We begin with a 64-residue minibinder set against a MarR family transcriptional regulator from an unclassified Streptomyces. Every structure and outcome here is a prediction, with no experimental measurement behind it.

Here is the target: MGKESHRGAGSRPAASTAPLRSETALELSHLVSALWKLMVRATPAHAGMPVLESQVSILRTLVAAGPMSPAAVADQLRLARSTVSNLVRDLVDDGLIERRPSPVDGRSVFLAPTPHGRAVLQRFREERVRVVETALEAVPPEEMGRLAAALPALELLLAEFEHMADRDAGHPPG

And here is our starting design: ERRYKMSAEEMLEQIREVVKDDEWLMGQLEIFVKSGNYDEDSVYDNAKMLQMFLPDDDLLPFLQ

This is the structural model for those sequences.
């Protein structure tokens, strides 16, 4: 139990932490990306649900943020205007979103989710949870406990990424 | 200013060659193509989405 030695504390802790941080960043970046890809592939498509991830992203954005212009959707999702126009057409044809006249400017249009679109997104979210639950059934109980205990740390990391995005967005554009 | 170096059809040919052996990716591409209303920008955006699901060795060159 030689844990009481603090005499050399000033010279080594930063160097010993940096390799762990680098290894963790590499593995986390890979695992988060891989898990997301596999969750997307595993989520079943049902009649009336969007089949393209970009369609889901548009619907999710409108449900979370409320009505917004097609240009605002394109900017937020980093998609070309033509891409949004095509995806919106399909979503409107499926009754998941609708076009409304802008309440501020009657000559422009805003996109909004329909009640059906909200219900479809909720069902999509439930399906994704079910996919994850099924995968977790194969995880041994001890590892399931470790995974659950790690979620608060992942929430802290998410918050830091949100702060980084705010700092980058705070610089003035030219 | 910067323009795509390929037409929409040329990009689609490259995408198809890269994804041809992946049934899920082929399905995604087929749904996109069946919409019938695409240009270079929308094909480029579709390729960025599909590339997220490709192994690192199968990256689409025109996205670089």
């Amino acid at each position: 139990m030689g844990k009481e030695s603090h005499r050399g504390a000033g010279s080594r802790p930063a160097a010993s932490t940096a390799p762990l941080r680098s290894e963790t960043a590499l593995e986390l970046s890979h695992l988060v990306s891989a898990l997301w890809k596999l969750m997307v592939r595993a989520t079943p498509a049902h009649a009336g649900m969007p089949v393209l991830e970009s369609q889901v992203s548009i619907l999710r954005t409108l449900v979370a943020a409320g009505p917004m212009s097609p240009a605002a959707v394109a900017d937020q999702l980093r998609l070309a205007r033509s891409t949004v126009s095509n995806l919106v057409r399909d979503l409107v044809d499926d009754g998941l979103i609708e076009r409304r006249p802008s309440p501020v400017d009657g000559r422009s249009v805003f996109l909004a989710p329909t009640p059906h679109g909200r219900a479809v997104l909720q069902r999509f979210r439930e399906e994704r949870v079910r996919v994850v639950e099924t995968a977790l059934e194969a995880v041994p109980p001890e590892e399931m406990g470790r995974l659950a205990a790690a979620l608060p740390a992942l929430e802290l990391l998410l918050a830091e990424f949100e702060h980084m995005a705010d700092r980058d967005a705070g610089h003035p554009p030219g | 200013e910067r323009r795509y170096k390929m037409s929409a059809e040329e990009m689609l040919e490259q995408i198809r060659e890269v994804v041809k052996d992946d049934e899920w990716l082929m399905g995604q591409l087929e749904i996109f193509v069946k919409s019938g209303n695409y240009d270079e920008d929308s094909v480029y955006d579709n390729a960025k989405m599909l590339q997220m699901f490709l192994p690192d060795d199968d990256l689409l060159p025109f996205l670089q």

The binder's helix 2 lays W24 against target V40 and R41, and I31 against target V51 and L52, while Q28 hydrogen-bonds to the target backbone. Just before that helix, binder D22 forms a salt bridge with target R41.

Binder N37, D39, D41, S42 and D45, running from a loop into helix 3, meet the target between L79 and N86. Further along, binder M52 and F53 rest against target W36. Each design we try is compared with the best so far, which we call the parent sequence.

## Design 1

The binder bearing L25→Q + D39→E + M49→F is predicted to fall far short of the parent sequence. Binder D39 had hydrogen-bonded to target S82, while L25 and M49 only grazed the target. The variant cannot be placed reliably, so we have no new contacts to explain the loss.

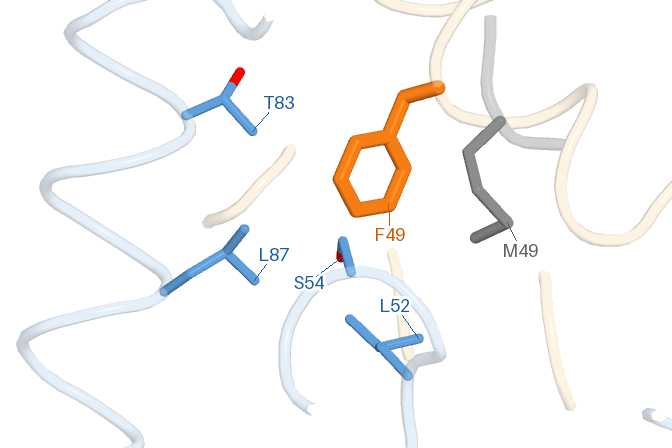
Binder M49→F, with the old side chain gray, the new one orange, and target L52, S54, T83 and L87 blue. Each close-up shows one of several predicted models, with close polar atoms joined by dashes; the text follows the consensus of the predictions, so the two can differ.

## Design 2

Through M52→Q + P55→I, the binder's predicted affinity rises. Binder Q52 gives up methionine's contact with target W36, but loop residue I55 now leans on target R41, where proline had no steady partner. Covering the arginine's hydrocarbon stem may help, though we cannot separate the edits. Both enter the parent sequence.

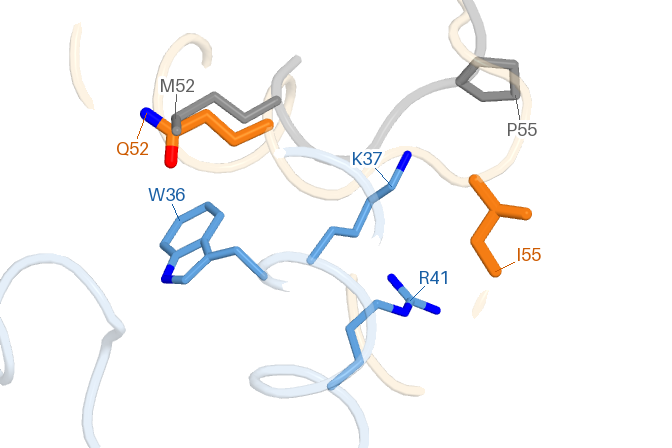
Binder M52→Q + P55→I beside target W36, K37 and R41.

## Design 3

With Q28→E + I31→F + S42→K, we get a far weaker predicted hit than the parent sequence. Binder Q28 had bonded to the backbone of target V51 and E53, I31 had fitted against target P50 through L52, and S42 had bonded to target N86. No dependable pose emerges; new charge or bulk could disturb any of these.

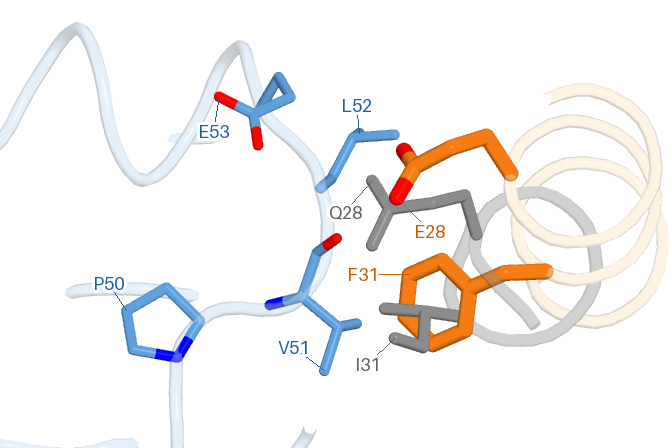
Binder I31→F + Q28→E beside target P50, V51, L52 and E53.

## Design 4

Per the model, binding after N37→D + F53→M moves sharply downward. The pose becomes uncertain. Binder F53 had nestled among target W36, K37, V40, R41 and E53, and flexible methionine may replace that ring poorly. The new charge at binder 37, near target N86, could also matter.

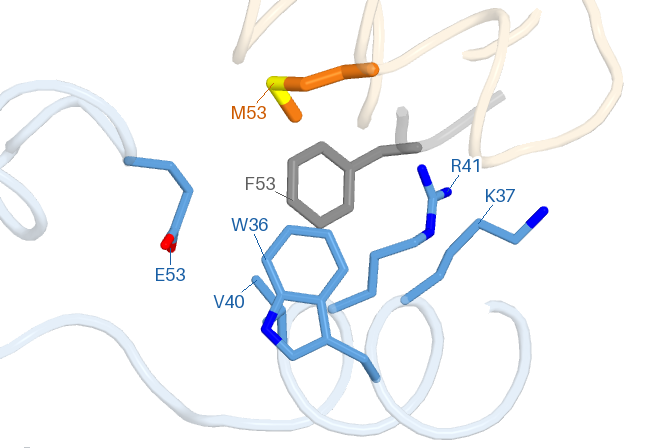
Binder F53→M, laid onto the parent's pose, among target W36, K37, V40, R41 and E53.

## Design 5

The binder bearing Q52→M + I55→F underperforms the parent sequence in the prediction. Binder M52 regains target W36, but F55 settles against target K37 instead of R41, and binder F53 loses its backbone hydrogen bond to that arginine. Holding target R41 seems worth more than the recovered contact.

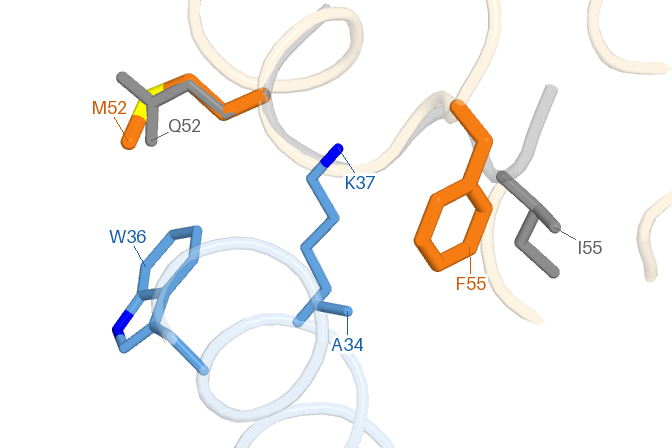
Binder I55→F + Q52→M near target A34, W36 and K37, with the old binder laid onto the new pose.

## Design 6

We modify the binder through D22→Q + S42→H, and its computed affinity falls steeply. Neutral glutamine cannot keep binder D22's salt bridge to target R41, and histidine may crowd the spot where binder S42 bonded to target N86. Without a trustworthy pose, these explanations remain inferences.

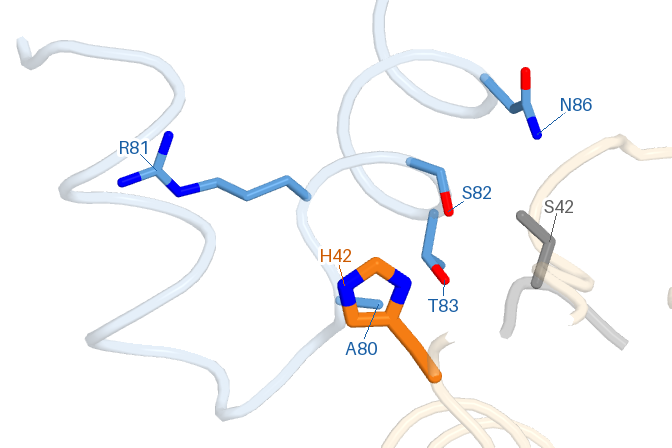
Binder S42→H, laid onto the parent's pose, near target A80, S82, T83 and N86.

## Design 7

The binder with K5→P + L25→A + N46→H is a stronger predicted hit than the parent sequence. Binder P5 and A25 make no lasting target contact, and H46, in helix 3, only brushes target L52, as asparagine did. The contacts don't explain this gain. We carry all three edits forward.

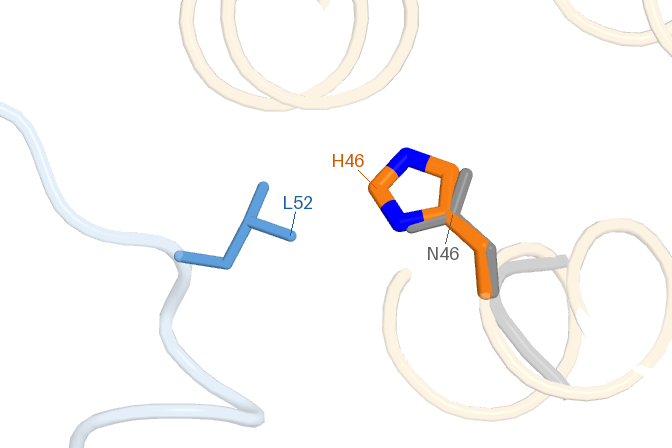
Binder N46→H beside target L52.

## Design 8

After W24→Q + I31→W + D45→L, modelled binding drops a long way. No convincing placement is found. Binder W24 had covered target V40 and R41, I31 had met the target's P50 loop, and D45 had bonded to target A80 and T83. Leucine's side chain cannot hydrogen-bond, though losing one ring or adding another may hurt too.

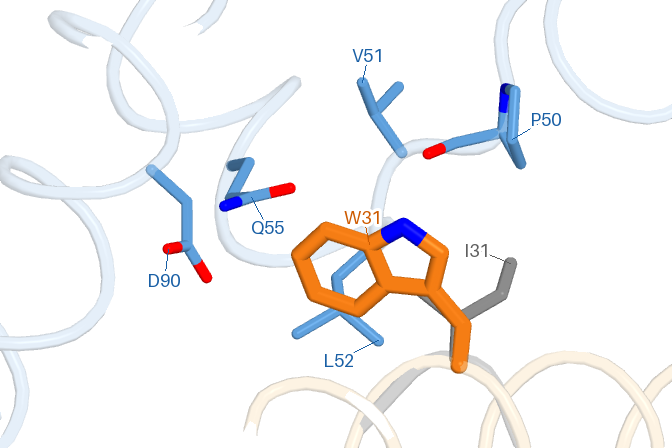
Binder I31→W, laid onto the parent's pose, near target P50, V51 and L52.

## Design 9

The binder bearing R3→K + Y38→T is predicted to outperform the parent sequence. Neither new loop residue holds the target, but the neighbours of 38 rearrange: binder D39 and S42 gain hydrogen bonds to target N86, and binder D41 gains one to target S82, while binder N37 loses its backbone bond to N86. Perhaps the smaller threonine lets this loop settle differently. Both edits stay.

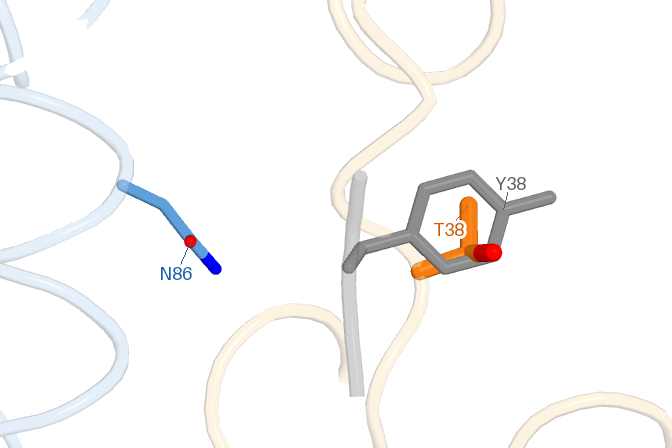
Binder Y38→T beside target N86.

## Design 10

Through W24→E + M49→Y + L54→R, expected affinity falls heavily. Binder W24 had rested on target R41, M49 on target E53, and the backbone of L54 had bonded to target K37. The new arrangement is unresolved, but an arginine near target K37 and R41 might be repelled.

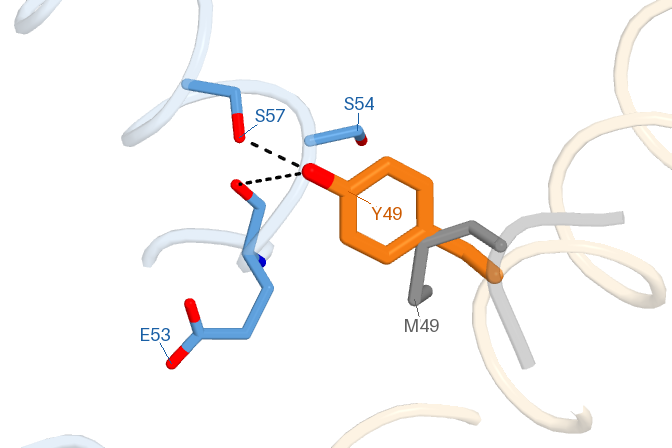
Binder M49→Y beside target E53, S54 and S57.

## Design 11

With just W24→E + M49→Y, we have a weaker predicted hit than the parent sequence. Binder Y49 spreads across target E53, S54, S57 and L79, yet binder E24 and I55 both lose touch with target R41. The drop is milder than in design 10, suggesting that L54→R did additional harm there.

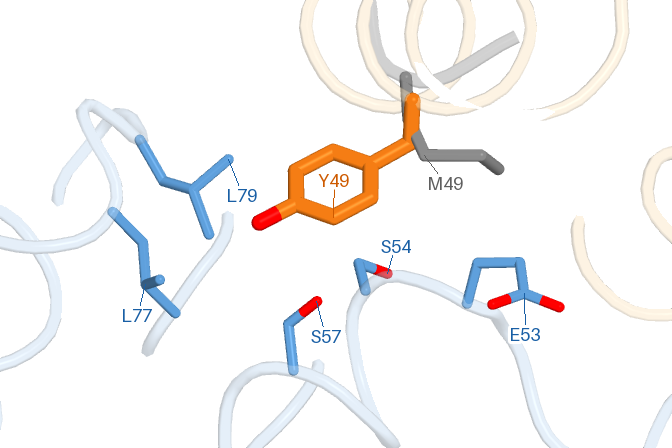
Binder M49→Y among target E53, S54, S57, L77 and L79.

## Design 12

Per the model, binding after W24→D + Q28→E moves far below the parent sequence. Binder D24 makes a salt bridge with target R41, but the broad ring is gone. Binder E28 keeps the bond to target E53's backbone while bringing a negative charge close to that glutamate. Lost packing and repulsion plausibly outweigh the new bridge.

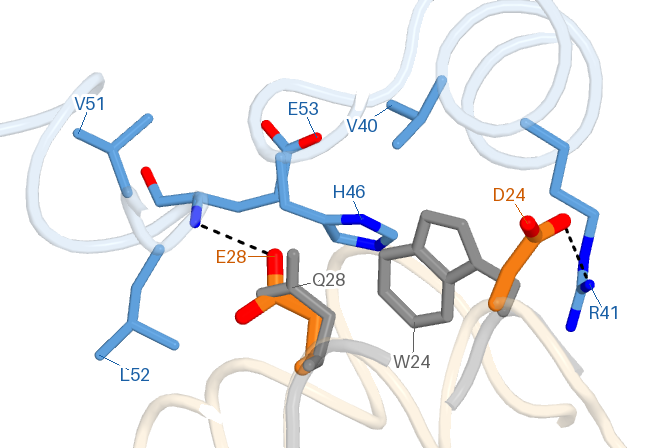
Binder Q28→E + W24→D near target R41, H46, L52 and E53.

## Design 13

The binder bearing Q28→N + S42→Q trails the parent sequence by a wide predicted margin. Binder N28, a carbon shorter, no longer bonds to target E53's backbone. Binder Q42 still bonds to target N86, but binder D39 stops doing so. Side-chain length may matter at both sites.

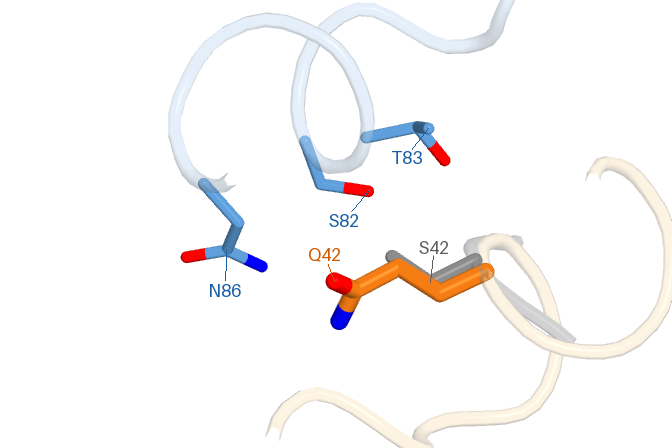
Binder S42→Q beside target S82, T83 and N86.

## Design 14

We change the binder through D41→E + L54→M, and its predicted affinity falls. Binder E41 keeps target A80 and S82 but loses its backbone bond to target T83. Likewise, binder M54 loses the backbone bond to target K37. Even conservative swaps may shift the main chain.

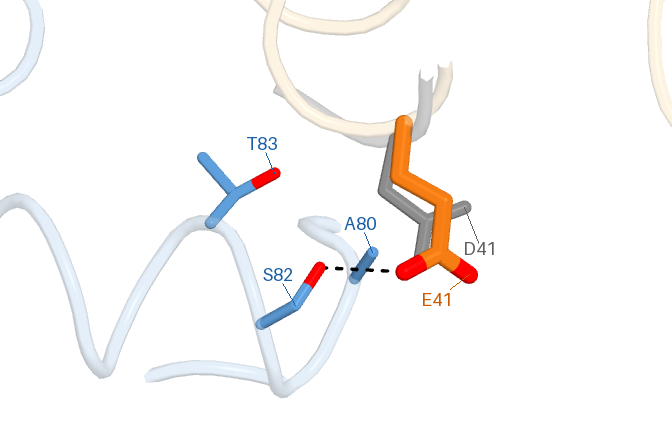
Binder D41→E beside target A80, S82 and T83.

## Design 15

The binder with S35→A + D45→E is a much weaker computed hit. Binder 35 skims target D90 either way. Binder E45 still touches target T83, but loses aspartate's hydrogen bonds to T83 and the A80 backbone. The charge is unchanged, so the extra length is our likeliest suspect.

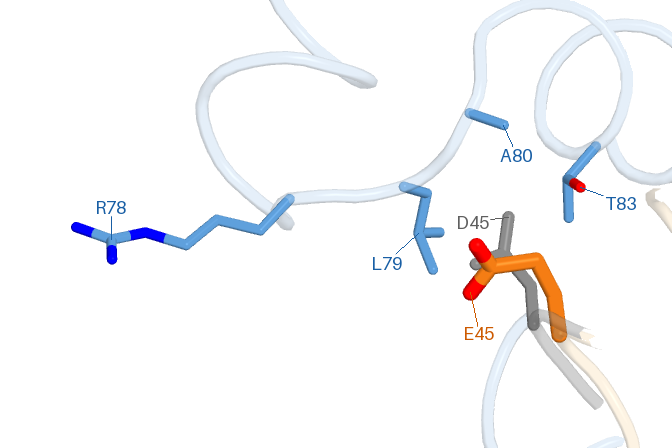
Binder D45→E beside target R78, L79, A80 and T83.

## Design 16

After W24→F + D39→Y, modelled binding heads steeply downward. Binder F24 still lies against target R41 and also reaches V40, whereas binder Y39 gives up the hydrogen bond to target N86. That points toward position 39, although the smaller ring at 24 may share the cost.

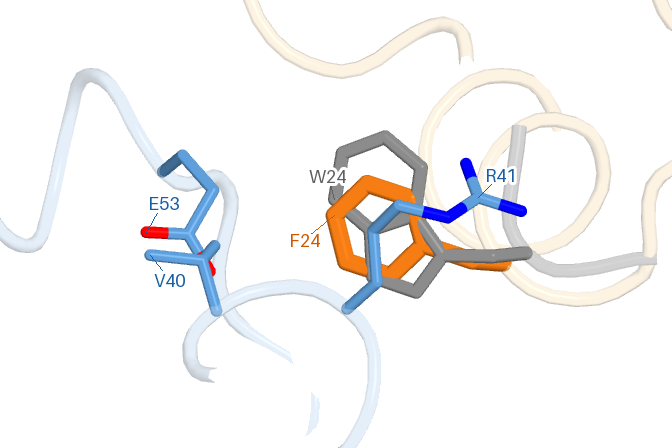
Binder W24→F beside target V40, R41 and E53.

## Design 17

The binder bearing S42→V + F53→I is predicted to do far worse than the parent sequence. Binder V42 lacks the hydroxyl for target N86, and binder N37 and D39 lose hydrogen bonds too. Binder I53 keeps target W36 and V40 but loses K37. Either the frayed polar network or the missing ring could be responsible.

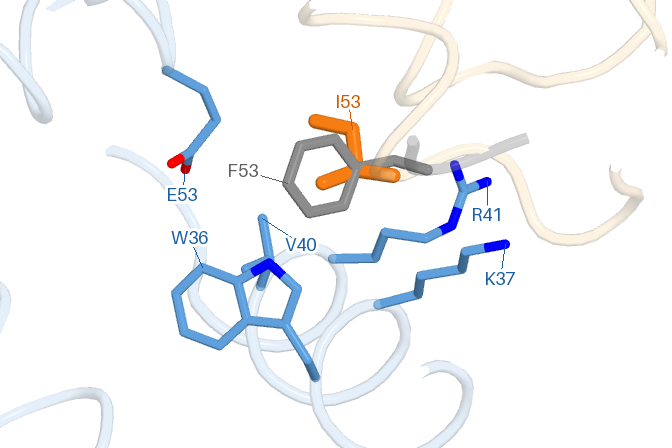
Binder F53→I among target W36, K37, V40, R41 and E53.

## Design 18

Through M49→Y + Q52→F + L54→A, computed affinity declines. Binder Y49 reaches target S54 and L79, and F52 covers target W36 and K37. However, binder A54 loses the backbone bond to K37, and binder I55 leaves target R41. Added aromatic surface apparently fails to repay a loosened loop.

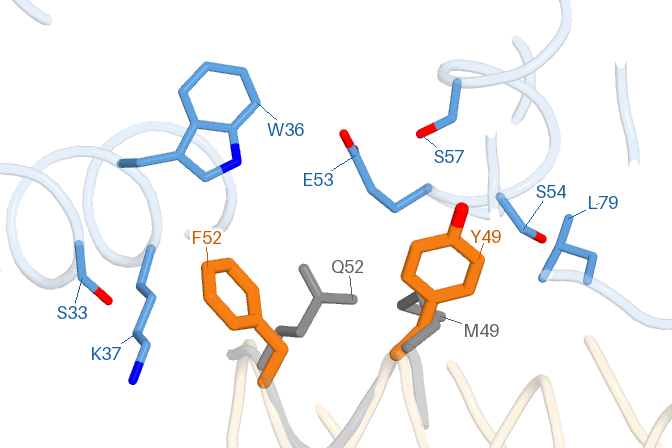
Binder M49→Y + Q52→F near target W36, K37, S54 and L79.

## Design 19

With D39→E + K48→L, we get a weaker predicted hit than the parent sequence. Binder E39 bonds to target S82 instead of N86, and binder L48 loses lysine's faint contact with target R78. The longer acid may suit this loop less well, but neither edit is tested alone.

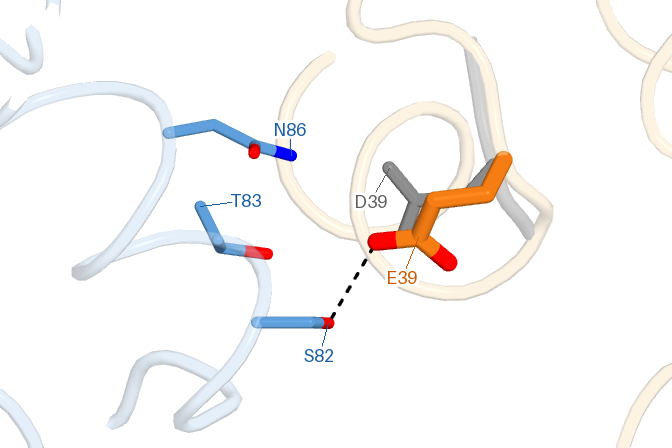
Binder D39→E beside target S82, T83 and N86.

## What the target wants

Our best is design 9, which carries R3→K + K5→P + L25→A + Y38→T + N46→H + M52→Q + P55→I. It is predicted to bind far better than the start, with a confidently modelled interface.

Here is its sequence: ERKYPMSAEEMLEQIREVVKDDEWAMGQLEIFVKSGNTDEDSVYDHAKMLQQFLIDDDLLPFLQ

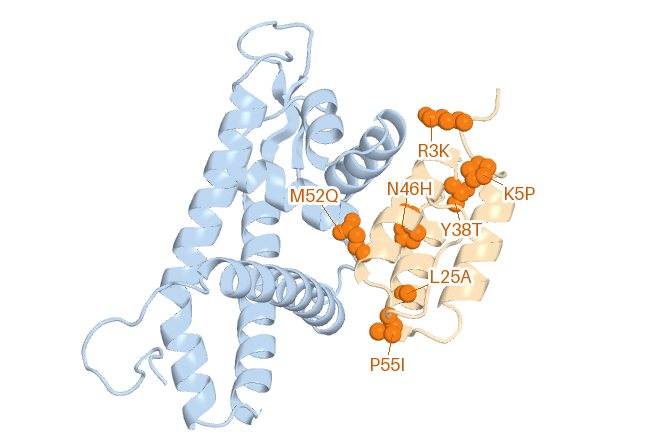
The final complex, with the target pale blue, the binder pale orange and side chains that differ from the start as orange spheres.

Because the edits came in groups, our lessons about single positions are inferences. The predictions favor surrounding target R41 with an acid at binder 22, tryptophan at 24 and isoleucine at 55. Beside them, they favor binder F53 against target W36, K37 and V40, and binder L54 with its backbone bonded to K37. Along target P50 to E53, they prefer a compact hydrophobic residue at binder 31 and a neutral glutamine at 28, long enough to reach the backbone.

On the polar side, the predictions favor short hydrogen-bonding side chains: binder N37 for target R89 and D90, binder D39 and S42 for target N86, and binder D41 and D45 for the target stretch from A80 to T83. They disfavor designs that lengthen these residues, put acids at binder 24 or 28, add a ring at 49 or place arginine at 54. The predicted gains all come from keeping those central side chains and adjusting the residues around them.